Client: The target is a DUF4402 domain-containing protein from Alphaproteobacteria: MTIFSTMRRAGIPVLACLLALPALADEPGGLVTGSFGDQPLELTVAPELSGATIIGNYADASLLASQMEGDQGPVNLELTINGELPAPGEMALTITFARDMGRNWTGDQDSLTLTLEEFTPGDGIVALKGTLTGQVSGGPSSETRPVTFSFDTRLEELD

The starting nanobody is: EVQLVESGGGLVQAGGSLRLSCAASGFFVKVRTMGWYRQAPGKQRVVVASIGMKGSTEYPDSVKGRFTISRDNAKNTVYLQMNSLKPEDTAVYYCAKIDAVGDVATHWGQGTQVTVSS

The predicted pose of the binder on its target:
Amino acid sequence: MTIFSTMRRAGIPVLACLLALPALADEPGGLVTGSFGDQPLELTVAPELSGATIIGNYADASLLASQMEGDQGPVNLELTINGELPAPGEMALTITFARDMGRNWTGDQDSLTLTLEEFTPGDGIVALKGTLTGQVSGGPSSETRPVTFSFDTRLEELD
Amino acid sequence: EVQLVESGGGLVQAGGSLRLSCAASGFFVKVRTMGWYRQAPGKQRVVVASIGMKGSTEYPDSVKGRFTISRDNAKNTVYLQMNSLKPEDTAVYYCAKIDAVGDVATHWGQGTQVTVSS
Repeated sequence: MTIFSTMRRAGIPVLACLLALPALADEPGGLVTGSFGDQPLELTVAPELSGATIIGNYADASLLASQMEGDQGPVNLELTINGELPAPGEMALTITFARDMGRNWTGDQDSLTLTLEEFTPGDGIVALKGTLTGQVSGGPSSETRPVTFSFDTRLEELD
Repeated sequence: EVQLVESGGGLVQAGGSLRLSCAASGFFVKVRTMGWYRQAPGKQRVVVASIGMKGSTEYPDSVKGRFTISRDNAKNTVYLQMNSLKPEDTAVYYCAKIDAVGDVATHWGQGTQVTVSS
């Protein structure tokens, strides 16, 4: 059993950081902070695996963040948001714990509330800021867990 | 509403080629990991190609060098070019939207049949 499908062995690993980017004032990155149940999490955006776009007033973003060190090993988070600004109607959250392979914790707009403070393009970057609260489901018994996250991120604007 | 619609399947002789198309709506393919899966009769559905939002691609050894995934972001469409087809490539092919951290297809199209005759 692998963390990724065999299809991803030749690609860039989710946890690989390409830290050779030039030091610019407005670089992609940021943090996702909050909790999964009682477990506090602080996850760092993976810039090469995250991105956003806006066409007209329709926004679409995929934010991937990871916590490499912690009590229960590495944790990965993916947040996707799509829809009409200022309140995109669709979203999905996936949280995966590396030491518990095959268990995904997921939620969407039916179980999560997104409060979007910023979705602003400029200079090849989309500033993405807000909060997310609610419930995710996962594990072998379809358990639920409360989540609360705050994100303050800058994602590459994709054309 | 996320929708994926495959087309381009059909009957082809061994050694031939086909190009599959997947028209997506409700999201932009450039902001997602997309993939192609196939399901042969009596077998499990398996991935045969994926493409990430920055354009990186992956293939299993069984199709590497013969299959190429690509996308046209302006048309919001993902393609699978299949060359040097073999009878064992006979399957229903599905386009999928994939969650990268879970490595799990979250949405599927209806599928398109590819039949390779010897």

Consultant: All structures and outcomes here come from computational predictions of the interface, not from measurements.

Client: Numbering each chain sequentially, the first round makes K54R+A100L, in the binder's CDR2 and CDR3. What happens?

Consultant: The pair is expected to enhance affinity greatly and becomes the running best. R54 keeps the lysine's salt bridge to target E156 and adds hydrogen bonds to the target backbone at P47, E48 and S50, a loop that suits arginine's many donors. L100 retains a backbone hydrogen bond to target E78 and reaches the target's hydrophobic L64. Either change could supply the gain.

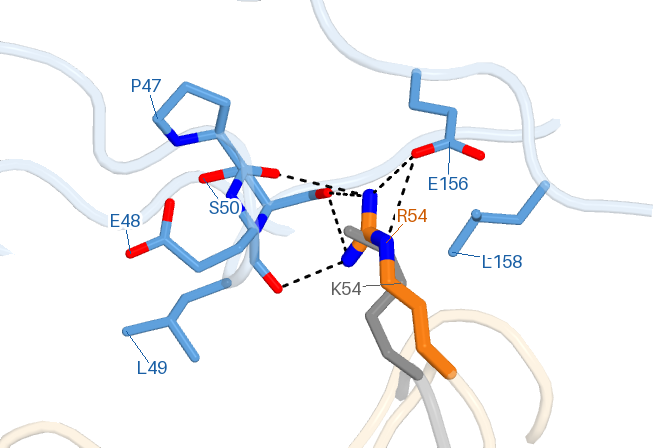
K54R near target P47, E48, S50 and E156, with the old side chain gray, the new one orange and target residues blue. In every panel, a dashed line is a polar contact in that particular model; the text follows the consensus of the predictions, so the two can differ.

Client: What about M53D+R54W, both in CDR2?

Consultant: That is predicted to be severely damaging. The variant has no reliable placement, so its contacts are unknown. Plausibly, aspartate fits poorly where M53 lies against target L49, S50 and L158, and tryptophan cannot reproduce the arginine's polar network.

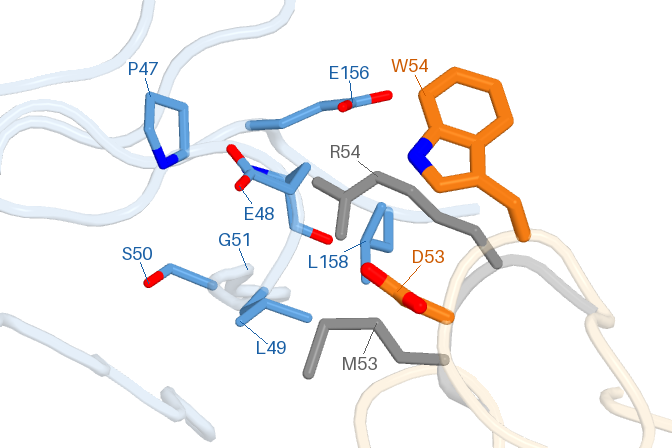
M53D+R54W laid onto the earlier pose, near target L49, S50, E156 and L158.

Client: And F28R+V101Q, in CDR1 and CDR3?

Consultant: Expected affinity falls sharply, and the binding arrangement is uncertain. F28 normally covers target T53, I55, Y58 and D60, while V101 nestles among target strand residues including L64, L77 and T94. Polar replacements probably sacrifice that packing.

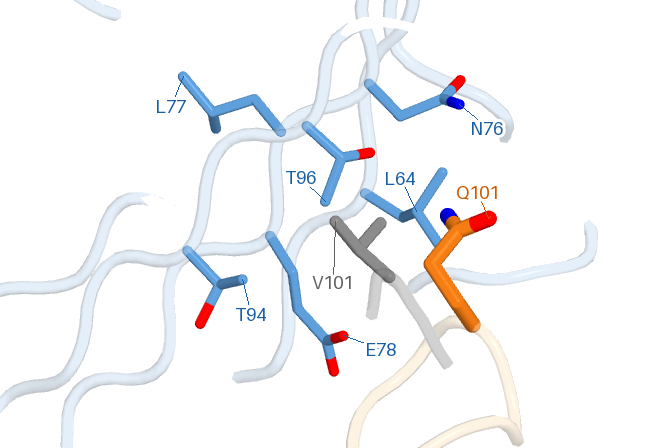
V101Q laid onto the earlier pose, near target L64, L77, E78 and T94.

Client: How does F28N+R54Y+D99R+G102S fare, across all three CDRs?

Consultant: It is predicted to be highly damaging. No dependable complex emerges to show the new contacts. Losing both the F28 ring and R54's salt bridge to target E156 is a likely cause, leaving the CDR3 changes impossible to judge.

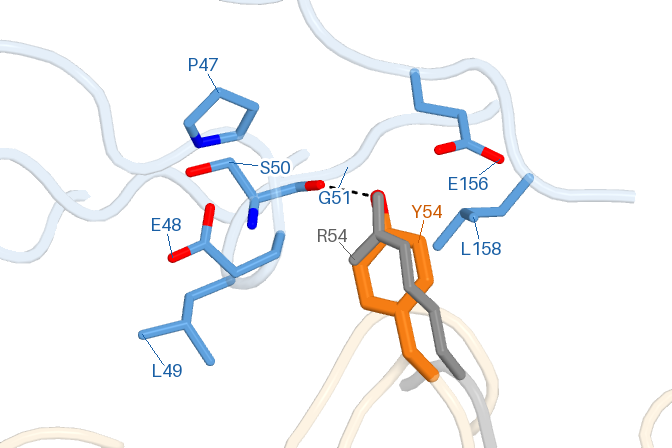
R54Y beside target P47, E48, S50 and E156.

Client: What does F28K+V31Y do within CDR1?

Consultant: It is expected to reduce affinity substantially. K28 forms a salt bridge with target D60 and a hydrogen bond to target N82, but gives up the ring's contacts with target T53, I55 and Y58. The bulkier Y31 additionally reaches target G51 and S62, and the binder docks differently. The new interactions apparently fail to compensate.

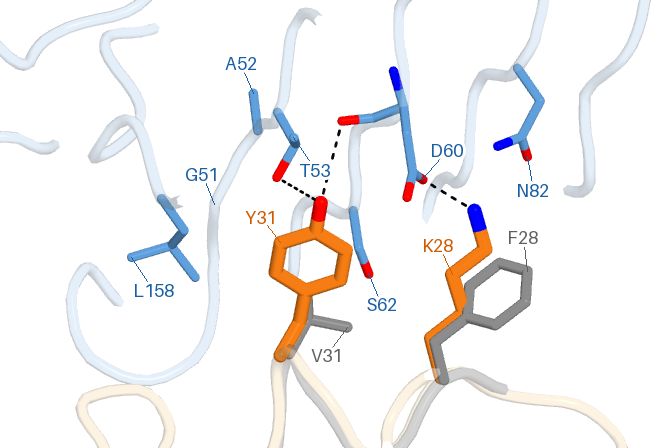
F28K+V31Y near target T53, D60, S62 and N82, with the old binder laid onto the new pose.

Client: What of R32I+M53T+V101R+V104T, spread over the three CDRs?

Consultant: This is predicted to be very damaging, with no trustworthy binding geometry. Isoleucine cannot keep R32's salt bridge to target D60, threonine lacks M53's reach, and R101 puts a long, charged side chain where valine meets target L64. Any of these might contribute.

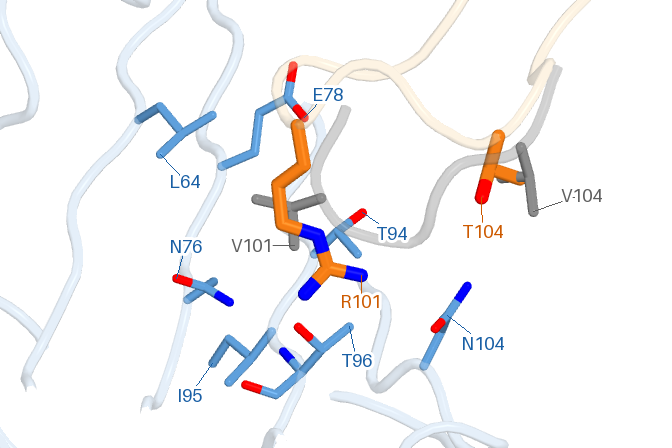
V101R+V104T laid onto the earlier pose, near target L64, E78, T96 and N104.

Client: How about V31I+R54L, in CDR1 and CDR2?

Consultant: A large drop in affinity is expected. L54 touches target L49 but forfeits the arginine's salt bridge and hydrogen bonds. I31 stays against target D60 and L158 while losing target A52 and T53. The binder also shifts, and its framework E1 loses a backbone hydrogen bond to target E90.

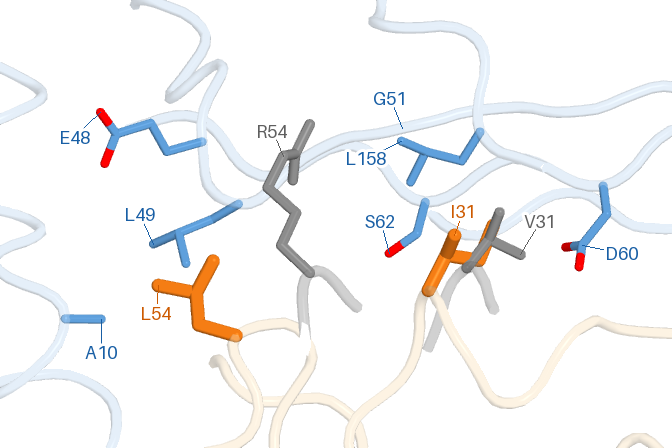
V31I+R54L near target E48, L49, D60 and L158.

Client: And R54Q+G102Y, in CDR2 and CDR3?

Consultant: The combination is predicted to be strongly damaging. Its position on the target is unresolved, but neutral glutamine cannot form a salt bridge with target E156. Tyrosine also adds bulk where G102 only grazes target T96 and N104, with unknown effect.

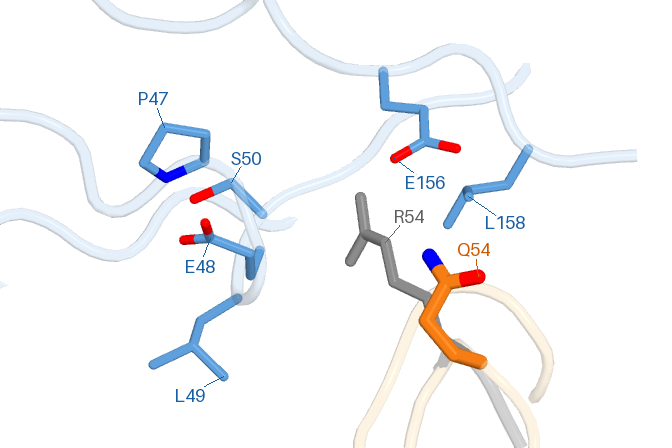
R54Q beside target P47, E48, S50 and E156.

Client: What comes of V31L+R32H, neighbors in CDR1?

Consultant: They are predicted to be tolerated, with about the same affinity, and are not carried forward. L31 keeps the valine's contacts and adds target G51. H32 replaces the salt bridge to target D60 with a hydrogen bond and still touches target T80. Elsewhere, binder V2 gains a backbone hydrogen bond to target E90, while R54 loses its bond to target S50. These exchanges seem to balance.

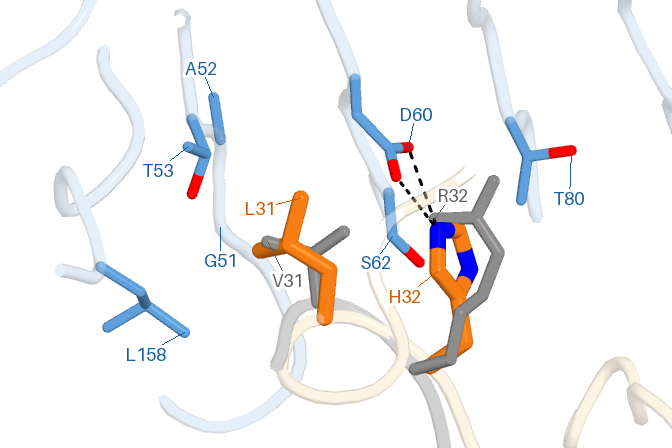
V31L+R32H near target G51, T53, D60 and T80.

Client: What about D99G+G102I in CDR3?

Consultant: This round is expected to reduce affinity. Glycine removes a negative charge near target E78, but also D99's hydrogen bond to target T94. Although I102 leans against target N104, the binder shifts and L100 trades target L64 for E78. Glycine's flexibility may unsettle the loop.

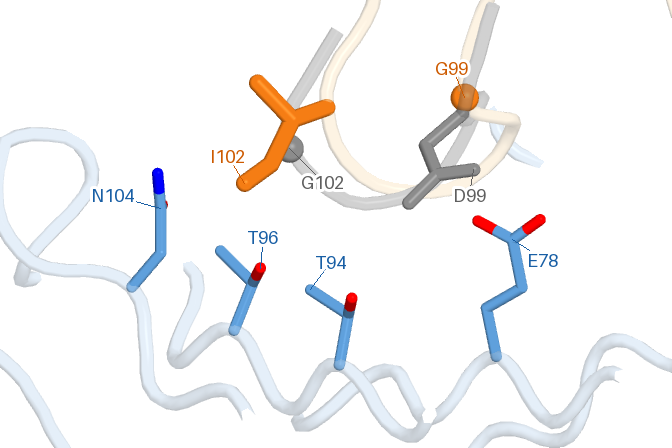
D99G+G102I near target E78, T94, T96 and N104.

Client: And K30I+V104E, in CDR1 and CDR3?

Consultant: That pair is predicted to be advantageous and joins the running best. I30 still rests against target T53, L158 and D159, though it loses the lysine's hydrogen bonds and salt bridge to D159. Binder position 104 only brushes target N104, before and after. The contacts do not readily explain the gain; perhaps isoleucine is less costly to bury than lysine.

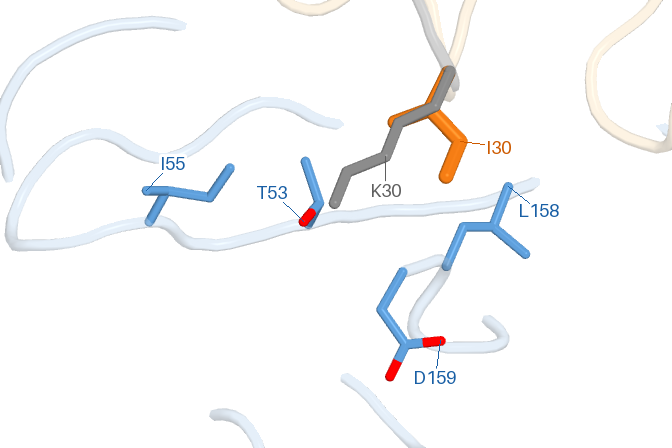
K30I beside target T53, I55, L158 and D159.

Client: How does T33V+D99N+V101A+G102I do, mostly in CDR3?

Consultant: It is expected to enhance affinity, so all four changes are kept. N99 preserves the hydrogen bond to target T94 and adds one to target E78, probably relieving the aspartate's repulsion. The smaller A101 leaves target L64, and its backbone hydrogen bond moves from target E78 to T96. I102 lies against target T96 and N104, replacing glycine's backbone bond to the latter, and L100 now reaches target L49. Position 33 in CDR1 makes no lasting contact either way, and no change can be credited alone.

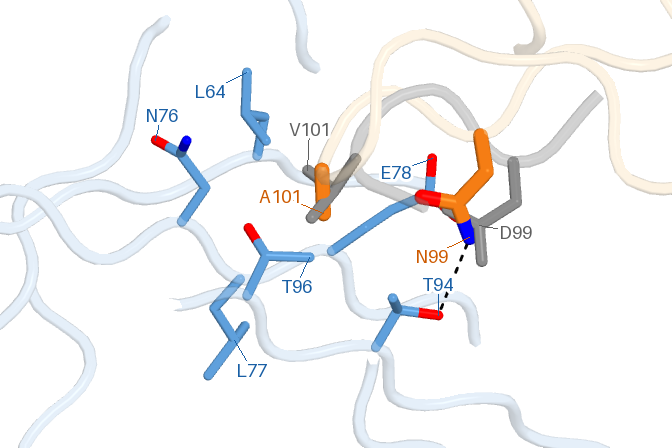
D99N+V101A near target L64, E78, T94 and T96.

Client: What happens with M53N+N99H+A101V+I102T, in CDR2 and CDR3?

Consultant: The set is predicted to be severely damaging. N53 loses methionine's contacts with target L49 and S50, H99 no longer hydrogen-bonds to target E78, and T102 loses target T96. V101 regains target L64, and valine features in earlier running bests, so the other changes seem likelier causes.

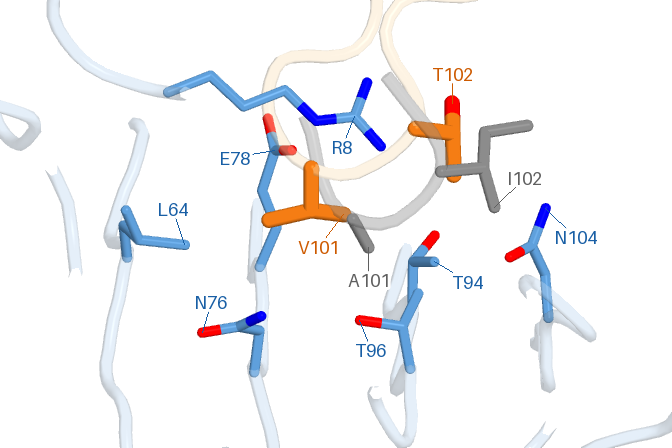
A101V+I102T near target L64, E78, T96 and N104.

Client: And F27N+L100I, in CDR1 and CDR3?

Consultant: Affinity is expected to fall steeply. I100 keeps the leucine's contacts, and N27 gains a backbone hydrogen bond to target Y58 where F27 hardly meets the target. However, the binder shifts: G26 loses its backbone bond to target N82, and F28 loses both its bond to target D60 and its contact with target T53. F27 may help shape CDR1, or isoleucine's branching may nudge CDR3.

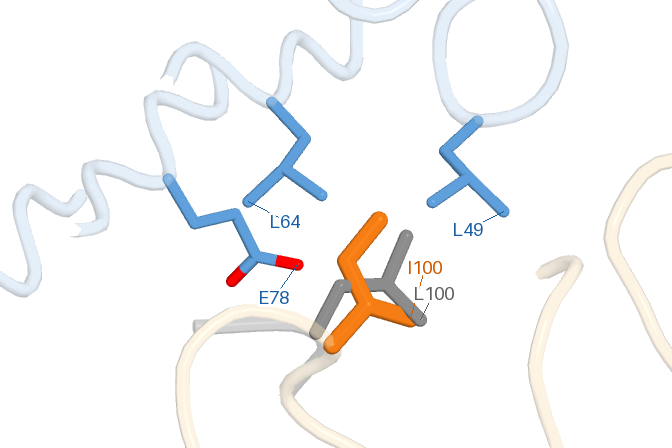
L100I beside target L49, L64 and E78.

Client: What about I30K+N99D, restoring starting residues in CDR1 and CDR3?

Consultant: The reversal is predicted to be damaging. D99 loses the hydrogen bond to target E78 and again places like charges together. K30 touches the same residues as isoleucine and adds a hydrogen bond to the backbone of target L158. This supports the uncharged pair without separating their contributions.

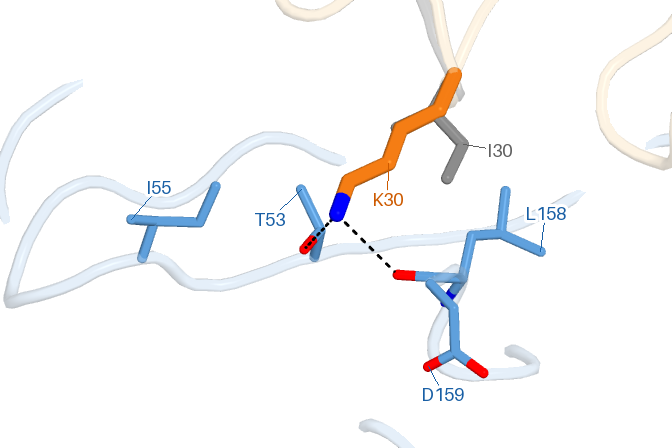
I30K beside target T53, I55, L158 and D159.

Client: Which design is best overall?

Consultant: The one from round twelve, carrying K30I+T33V+K54R+D99N+A100L+V101A+G102I+V104E. Its interface is confidently modelled, and its predicted affinity is far above the start's: EVQLVESGGGLVQAGGSLRLSCAASGFFVIVRVMGWYRQAPGKQRVVVASIGMRGSTEYPDSVKGRFTISRDNAKNTVYLQMNSLKPEDTAVYYCAKINLAIDEATHWGQGTQVTVSS

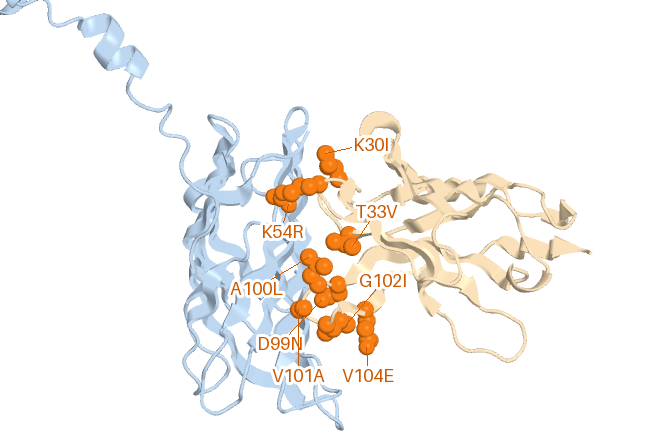
The whole final complex, with the target pale blue, the binder pale orange and side chains that differ from the start as orange spheres.

Client: So what does this target want from a binder?

Consultant: The predictions favor hydrophobic packing bordered by well-matched polar groups, though changes always come in combinations, so individual roles are inferred. In CDR1, they favor aromatic F28 across target T53, I55 and Y58, aliphatic residues at 30 and 31, and arginine or histidine at 32 to engage target D60. In CDR2, they favor M53 against target L49 and L158, with R54 linking target E156 to the loop backbone from P47 to S50.

In CDR3, they favor neutral, hydrogen-bonding N99 beside target E78 and T94, L100 against target L49 and L64, and alanine or valine at 101. I102 fits in that company, but also appears in a damaging pair with G99. The predictions argue against polar replacements at 28, 53 or 101, giving up R54, putting negative charge beside target E78, and disturbing CDR1's backbone hydrogen bonds to target D60 and N82.